# Fitting a minibinder to an ArsR/SmtB transcription factor

The surface this binder covers is mostly helical, a stretch of leucines and other hydrophobic side chains interspersed with polar and charged ones. It belongs to a metalloregulator of the ArsR/SmtB transcription factor family from the Telluria group. The binder is a helical miniprotein of 89 residues.

Target sequence: MMDSQSCRAVLPHITSRLKALAHESRLLLLTKLAEGESDVSTLGLACNISQPTLSQQLTILRRAGLIRYRRMGKNKLYQLSDPCTLNLIQQLQTLFKVAPE

Starting binder sequence: MSEKEIEKMADEAAEKAVKLLLKLAEKEPEKVRKAAEEQSKEIRSYFKEIFKEVLKSLVAEGSKNIKEQMEIHTAAGAIEMLNVLKANS

Computed backbone of the complex, before any changes:
Amino acid sequence: MMDSQSCRAVLPHITSRLKALAHESRLLLLTKLAEGESDVSTLGLACNISQPTLSQQLTILRRAGLIRYRRMGKNKLYQLSDPCTLNLIQQLQTLFKVAPE
Amino acid sequence: MSEKEIEKMADEAAEKAVKLLLKLAEKEPEKVRKAAEEQSKEIRSYFKEIFKEVLKSLVAEGSKNIKEQMEIHTAAGAIEMLNVLKANS
């Protein structure tokens, strides 16, 4: 049984993740990354976001635990952070038919 | 958008999120389903607090589609809460 202390311990985690989702550009980035990992240049083109703004959006998503990256030479390859995050984005896409063009 | 409007929208989103959570929990083991049902009033209050913060964030960013965006965030909240209940069972 979840008590009020358990609910309070969860609140910052869920709230921070939902606040990171609360932006049109960040939702678009997440739906693109649900298709597979991508570098910054590809994300910028696919989502029509300038690189300074894109860097800010990716930082917000990463700090909220929604995305991570691995290095490939000098490039960063971004991906959704874990299977639970992938499942979240996929369920949202199913419910609202949100898909990249 | 006023604080009164934020309060009303957050309350509506919390109600919708609890309904969705209960529907999603129907596909889970009995322990998870019962936890969602037994704690639904506490979870609703928690959702209202979360969605007030989400709405403030949308307003601060100048979002034009707040109503549409909140439907997405309501669903996301329900899915995230289900995962918490599954982890605790």

Every structure and binding outcome here is computed, with no measurement behind it. Each design makes one substitution in the reference, meaning the best binder so far, and is compared with it. The starting sequence is the first reference.

## Design 1: A75P

Problem: Ala75, in the binder's third helix, rests against target Phe96. Would the A75P variant bind better or worse than the reference?

Solution: Far worse, by prediction. Pro75 meets target Leu92 and Leu95 instead of Phe96, and binder Glu71 loses Phe96 too. Proline lacks the backbone NH that a helix uses for hydrogen bonding, so it probably distorts this part of the binding face.

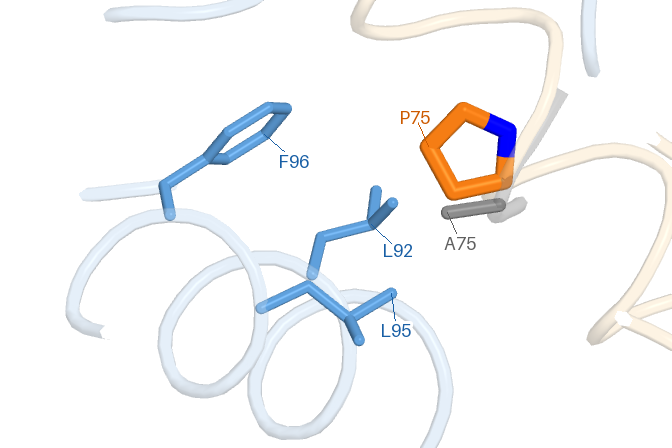
A75P near target Leu92, Leu95 and Phe96, with the old side chain in gray, the new one in orange and target residues in blue. In every panel, a dashed line is a polar contact in that particular model; some don't hold up in repeat predictions, and the text doesn't count them.

## Design 2: A76I

Problem: Next along the binder's helix, Ala76 touches target Leu92. Is the A76I variant a stronger or weaker binder?

Solution: It is predicted to be much weaker. Ile76 reaches target Leu18, Leu21, Leu88 and Leu92, but binder Ile72 loses Leu92, and contacts along the second helix shift. The larger side chain may wedge the surfaces apart, even though its chemistry matches the surrounding leucines.

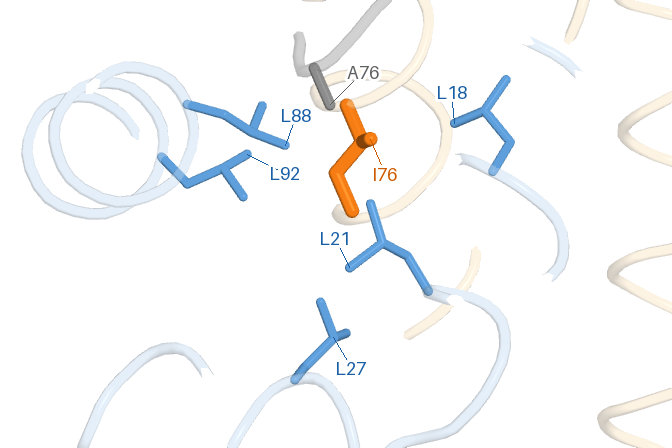
A76I among target Leu18, Leu21, Leu88 and Leu92.

## Design 3: I79E

Problem: Binder Ile79, also in the third helix, lies against target Leu88 and Gln91. Judge the I79E variant: does binding drop?

Solution: Yes, predicted binding drops sharply. Glu79 keeps both neighbors, and binder Asn83 picks up target Cys84. The likely cost is that a charged group must give up water to sit against a leucine, which offers nothing in return.

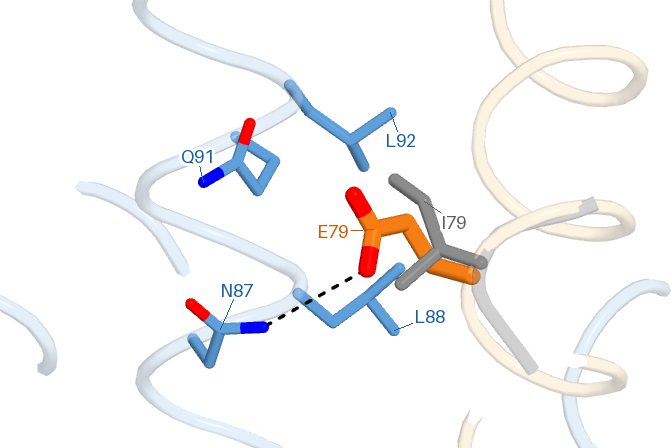
I79E beside target Leu88, Gln91 and Leu92.

## Design 4: I79R

Problem: I79R replaces the same isoleucine, next to target Leu88 and Gln91, with a long, positive side chain. Is it worth making?

Solution: Probably not; binding is predicted to fall steeply. The binder cannot be placed reliably on the target, so the contacts of Arg79 are unknown. With both charges faring badly, this position seems to need a hydrophobic residue, and Ile79 stays.

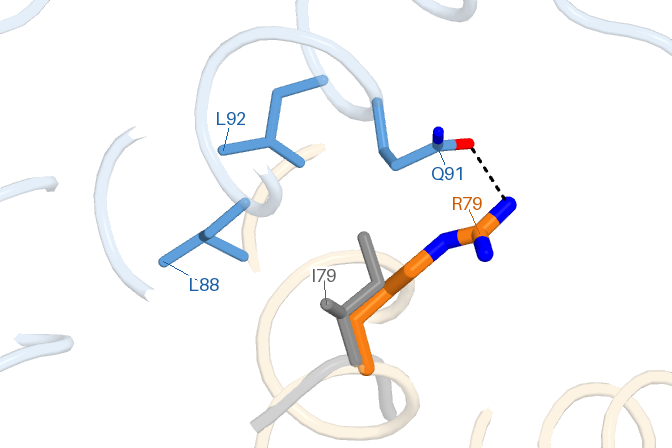
I79R with target Leu88, Gln91 and Leu92.

## Design 5: H73A

Problem: His73, in the binder's third helix, presses against target Leu21 and Ala22. True or false: H73A would cost the binder some binding.

Solution: False; it gains predicted binding and becomes the reference. Ala73 only grazes target Leu18 and Ala22, but binder Ala76 now reaches target Leu21, and binder Gln69 hydrogen-bonds to the backbone of target Ala22. Binder Val54 and Leu58 lose their contacts. Removing a bulky, polar ring plausibly lets the third helix settle more closely.

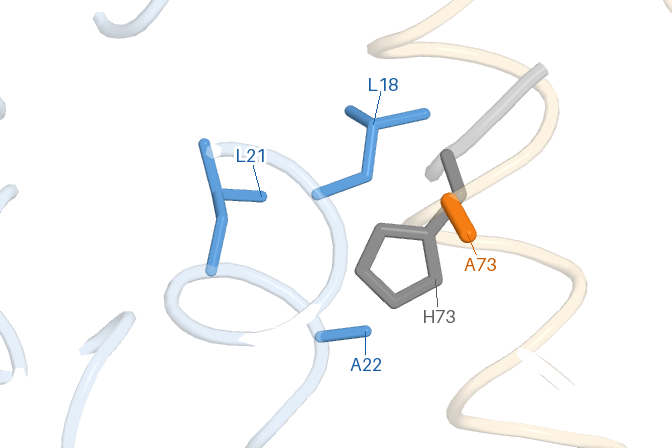
H73A facing target Leu18, Leu21 and Ala22.

## Design 6: Q69L

Problem: One helical turn earlier, binder Gln69 touches target Ala22 and hydrogen-bonds to its backbone. In your view, is Q69L a gain or a loss for binding?

Solution: Seemingly a gain, according to the prediction. Leu69 gives up the hydrogen bond and nestles against target Ala22 and His23. Binder Val54, Leu58 and Ile72 regain target Leu18, Ala22 and Leu92, respectively, which suggests that a nonpolar side chain here seats both helices better. The reference now carries H73A and Q69L.

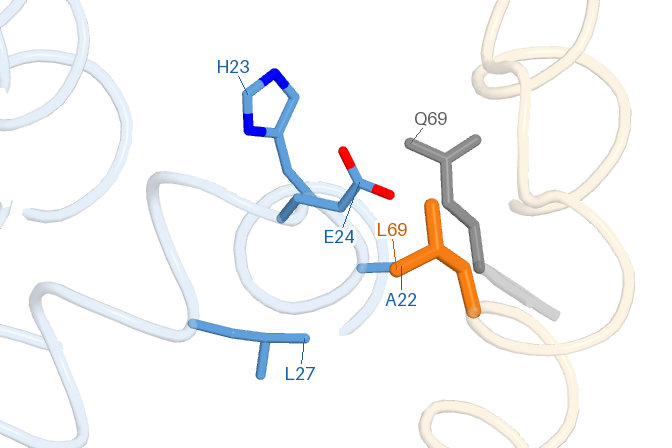
Q69L beside target Ala22, His23, Glu24 and Leu27.

## Design 7: I50A

Problem: Ile50, in the binder's second helix, contacts target Leu11 and Ile14. Would the I50A variant bind better or worse than the reference?

Solution: Neither; predicted binding is about the same, so the reference stands. Ala50 touches target Thr15, while binder Tyr46 leaves target Cys7, reaches Ile14 and hydrogen-bonds to the target backbone at Leu11 and Thr15. The tyrosine may compensate for the missing bulk.

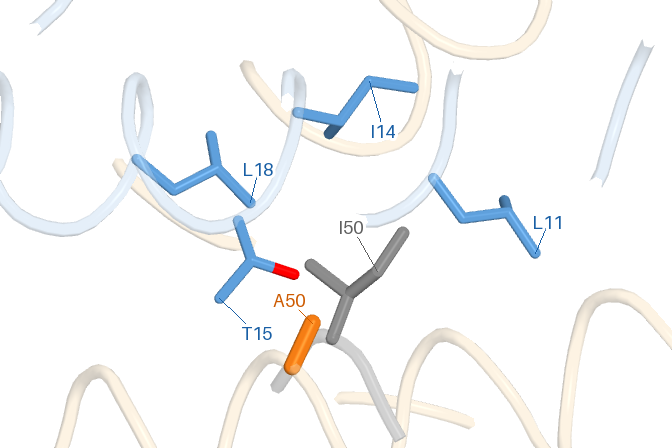
I50A near target Leu11, Ile14 and Thr15.

## Design 8: E53Q

Problem: Binder Glu53, in the second helix, touches target Thr15 and forms a salt bridge with target Lys19. Is the E53Q variant a stronger or weaker binder?

Solution: Neither; it is computed to be on par with the reference. Gln53 keeps the Thr15 contact without the salt bridge. That charge pair probably adds little, as is common where water competes for both partners.

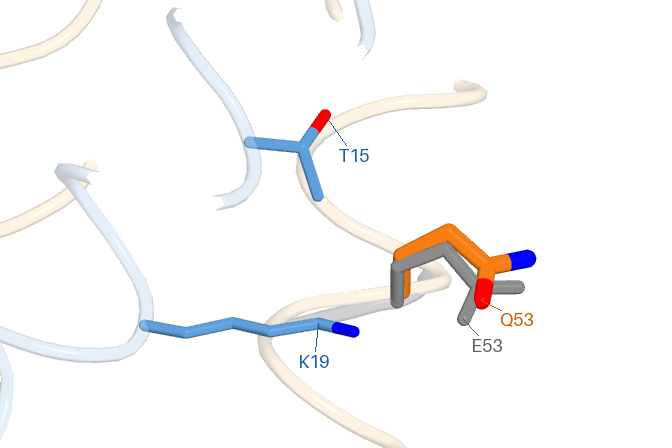
E53Q alongside target Thr15 and Lys19.

## Design 9: E61F

Problem: Late in the second helix, binder Glu61 only brushes target His23 and Arg26. Judge the E61F variant: does binding drop?

Solution: No, predicted binding holds steady. Phe61 finds no lasting partner on the target, although distant binder Gln39 gains a hydrogen bond to the backbone of target Met2. Position 61 appears too peripheral for an aromatic ring to help.

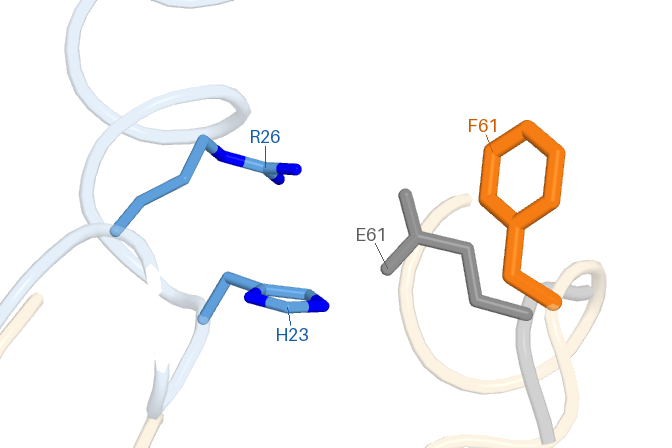
E61F with target His23 and Arg26.

## Design 10: Y46D

Problem: Tyr46, in the binder's second helix, leans on target Cys7 and Leu11. Is Y46D worth making?

Solution: Not for binding; no real change is expected. Asp46 keeps Leu11, loses Cys7 and forms a salt bridge with target Arg8. The charge pair may offset the lost ring, or neither may matter much.

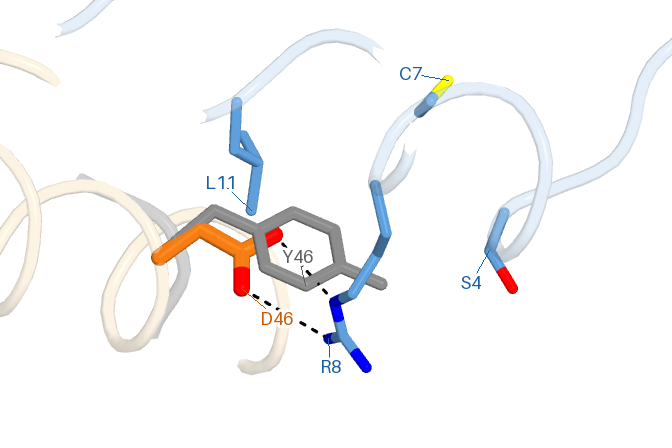
Y46D near target Cys7, Arg8 and Leu11.

## Design 11: L58Q

Problem: Binder Leu58, in the second helix, sits against target Ala22. True or false: L58Q would cost some binding.

Solution: False; predicted binding is retained. Gln58 only skims Ala22, while binder Glu61 forms a salt bridge with target Arg26. The leucine's contact seems either minor or easily traded.

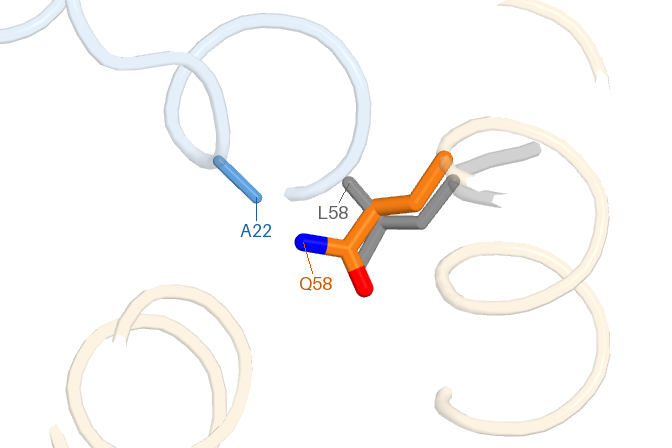
L58Q next to target Ala22.

## Design 12: Q39V

Problem: Earlier in the second helix, binder Gln39 makes faint contact with target Met2 and Cys7. Would you call Q39V a gain or a loss?

Solution: Seemingly neither; the prediction is a wash. Val39 touches the same residues just as lightly. A hydrophobic side chain presumably earns little when it buries so little surface.

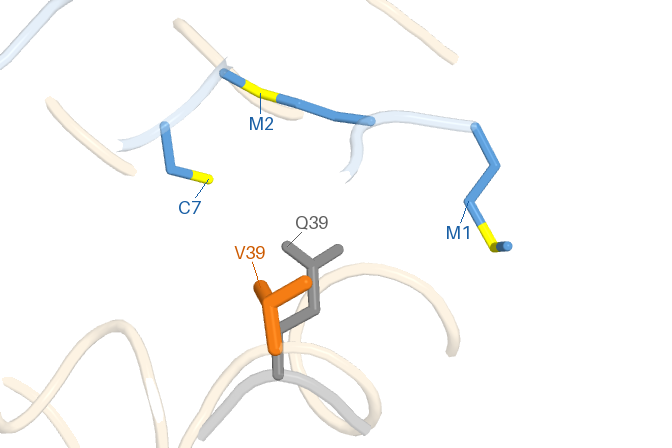
Q39V near target Met1, Met2 and Cys7.

## Design 13: A76I

Problem: With Ala73 and Leu69 now in the binder, its Ala76 contacts target Leu21 and Leu92. In this setting, would the A76I variant bind better or worse than the reference?

Solution: Far worse again, in the prediction. Ile76 touches target Leu18, Leu21, Leu88 and Leu92, but binder Glu71, Ile72 and Glu80 lose target Phe96, Leu92 and Leu88, respectively. The added bulk seems to lift the third helix, even with the nearby histidine gone.

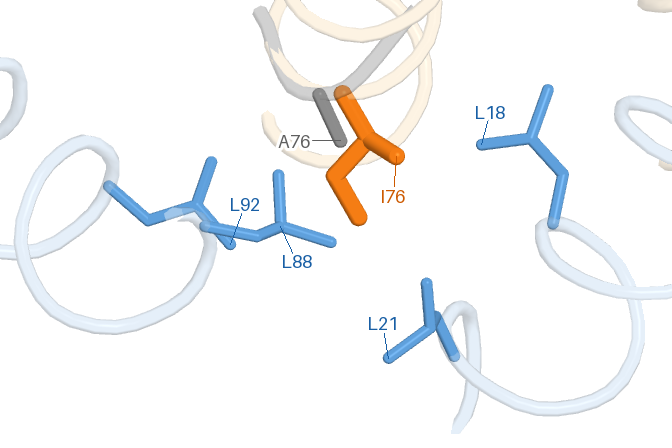
A76I with target Leu18, Leu21, Leu88 and Leu92.

## Design 14: Y46N

Problem: Y46N swaps binder Tyr46, which contacts target Cys7 and Leu11, for a small, neutral amide. Is this variant a stronger or weaker binder?

Solution: Neither; its modelled binding roughly matches the reference. Asn46 keeps only Leu11. Since it has neither a ring nor a salt bridge, both features look dispensable here.

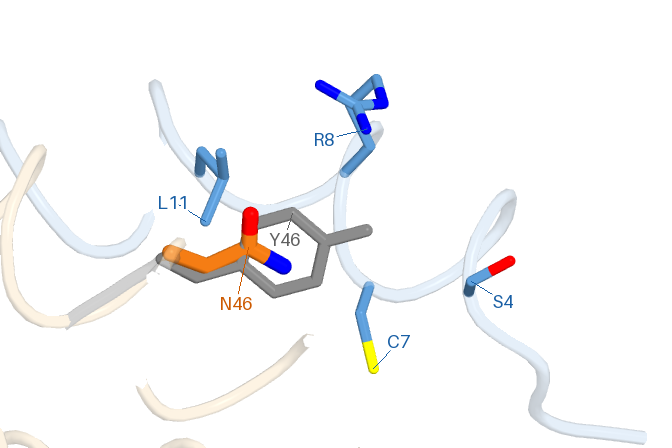
Y46N beside target Cys7, Arg8 and Leu11.

## Design 15: Q39N

Problem: Q39N shortens binder Gln39, which lightly touches target Met2 and Cys7, by one carbon. Judge this variant: does binding drop?

Solution: No, it is expected to hold steady. Asn39 makes glancing contact with target Met2, Asp3 and Ser4. Glutamine, valine and asparagine fare alike, suggesting that this position bears little of the load.

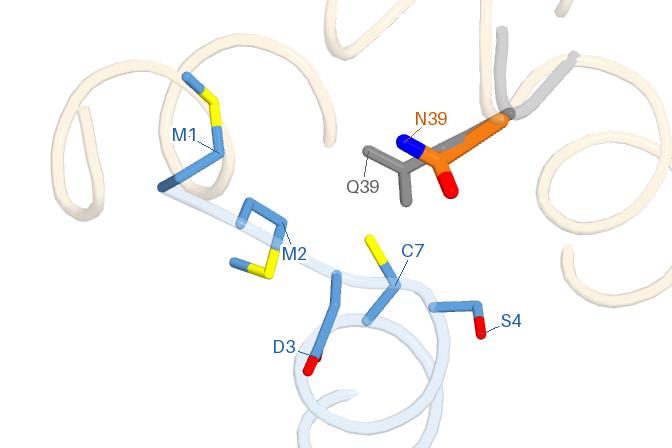
Q39N near target Met2, Asp3, Ser4 and Cys7.

## Design 16: F51L

Problem: Phe51, in the binder's second helix, just reaches target Leu18. Is F51L worth making?

Solution: Not for binding, which is predicted to stay about level. Leu51 has the same marginal contact, and binder Gln39 gains a hydrogen bond to the backbone of target Met2. Leucine probably preserves enough hydrophobic bulk to stand in for the ring.

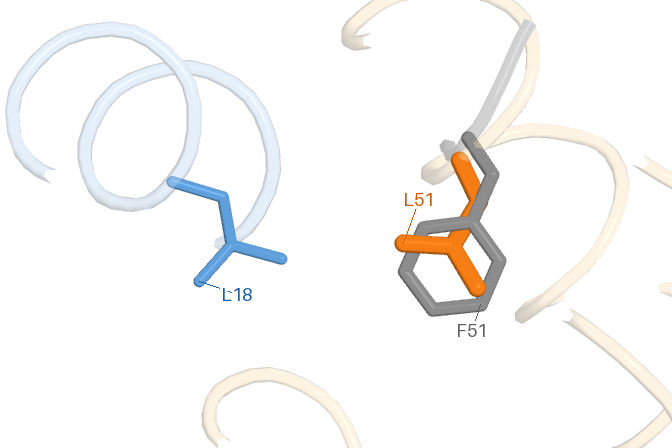
F51L with target Leu18.

## Design 17: A76M

Problem: A76M puts a flexible, unbranched side chain where binder Ala76 meets target Leu21 and Leu92. True or false: this would cost some binding.

Solution: True, and the predicted loss is large. Met76 spreads across target Arg17, Leu18, Leu21, Leu88 and Leu92, while binder Ile72 loses Leu92 and binder Glu80 loses Leu88. Methionine and isoleucine both do badly, so size is a likelier cause than branching.

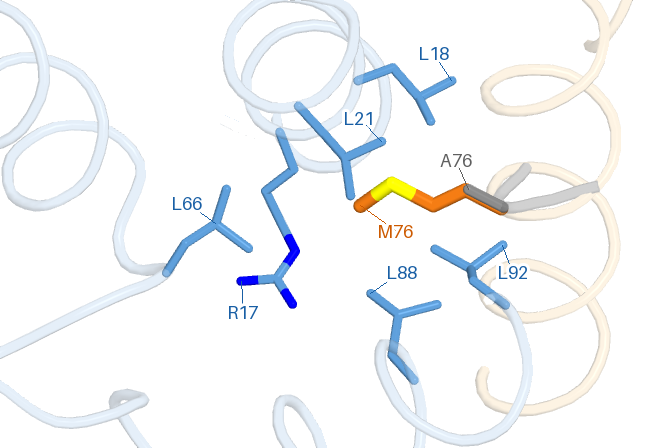
A76M among target Arg17, Leu18, Leu21, Leu88 and Leu92.

## Design 18: N65Q

Problem: Asn65, in the loop between the binder's second and third helices, hydrogen-bonds to target Glu24. In your view, is N65Q a gain or a loss?

Solution: Seemingly neither, as computed. Gln65 loses that bond and scarcely reaches Glu24. Elsewhere, binder Gln39 and Glu42 gain hydrogen bonds to target Met2 and Ser4, respectively. The loop's bond may be worth little, or these may replace it.

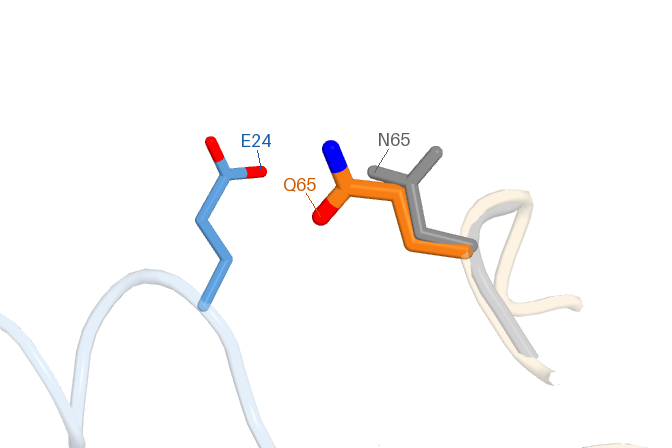
N65Q beside target Glu24.

## Design 19: V84W

Problem: Val84, late in the binder's third helix, rests on target Val10. Would the V84W variant bind better or worse than the reference?

Solution: Neither; about the same is predicted, and the reference stands. Trp84 covers target Met2, Ser6 and Val10. There appears to be room for a large ring at this edge, but the contacts do not explain why the wider coverage brings no gain.

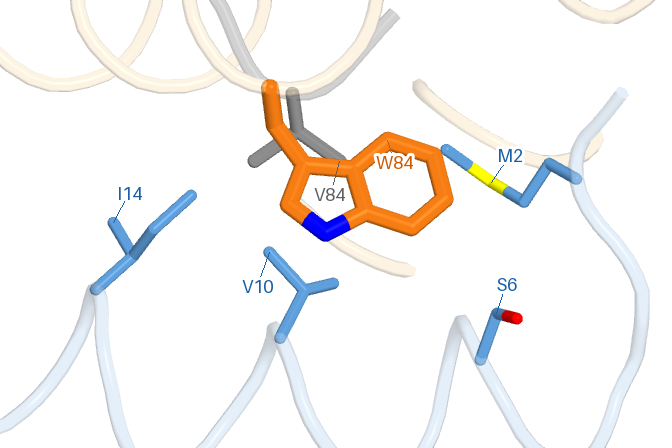
V84W near target Met2, Ser6 and Val10.

## What this target wants from a binder

The best design carries H73A and Q69L. It is predicted to bind far better than the starting sequence, and its interface is modelled with confidence.

Best binder sequence: MSEKEIEKMADEAAEKAVKLLLKLAEKEPEKVRKAAEEQSKEIRSYFKEIFKEVLKSLVAEGSKNIKELMEIATAAGAIEMLNVLKANS

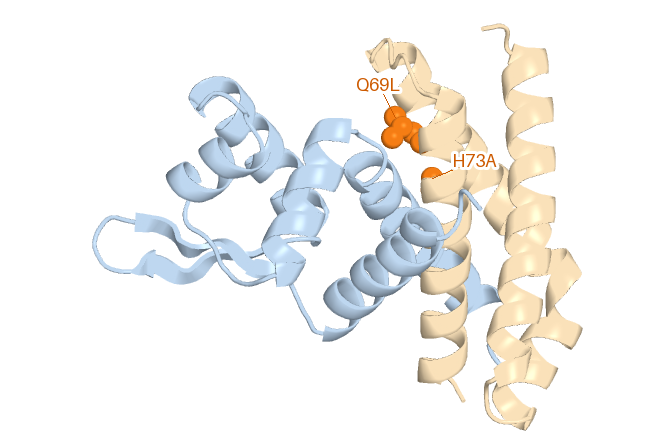
The whole complex, with the target in pale blue, the binder in pale orange and the substituted binder side chains, Leu69 and Ala73, as orange spheres.

The predictions favor a closely seated third helix with a largely nonpolar face. On the binder, that means leucine at 69 against target Ala22 and His23, a small alanine at 73, alanine at 75 against target Phe96, alanine at 76 against target Leu21 and Leu92, and hydrophobic isoleucine at 79 against target Leu88 and Gln91. Binder Ile72 contacts target Leu27, Leu92 and Phe96, and binder Glu80 pairs with target Arg17, though no substitution tests either.

The binder's second helix, loop and edge are more forgiving. The single substitutions tried at 39, 46, 50, 51, 53, 58, 61, 65 and 84 leave predicted binding about unchanged, although combinations are untested.

The predictions argue against proline at binder position 75, bulk at 76 and either charge at 79. They favor side chains small enough to let the whole third helix lie against the target, even where a larger one would touch more of it.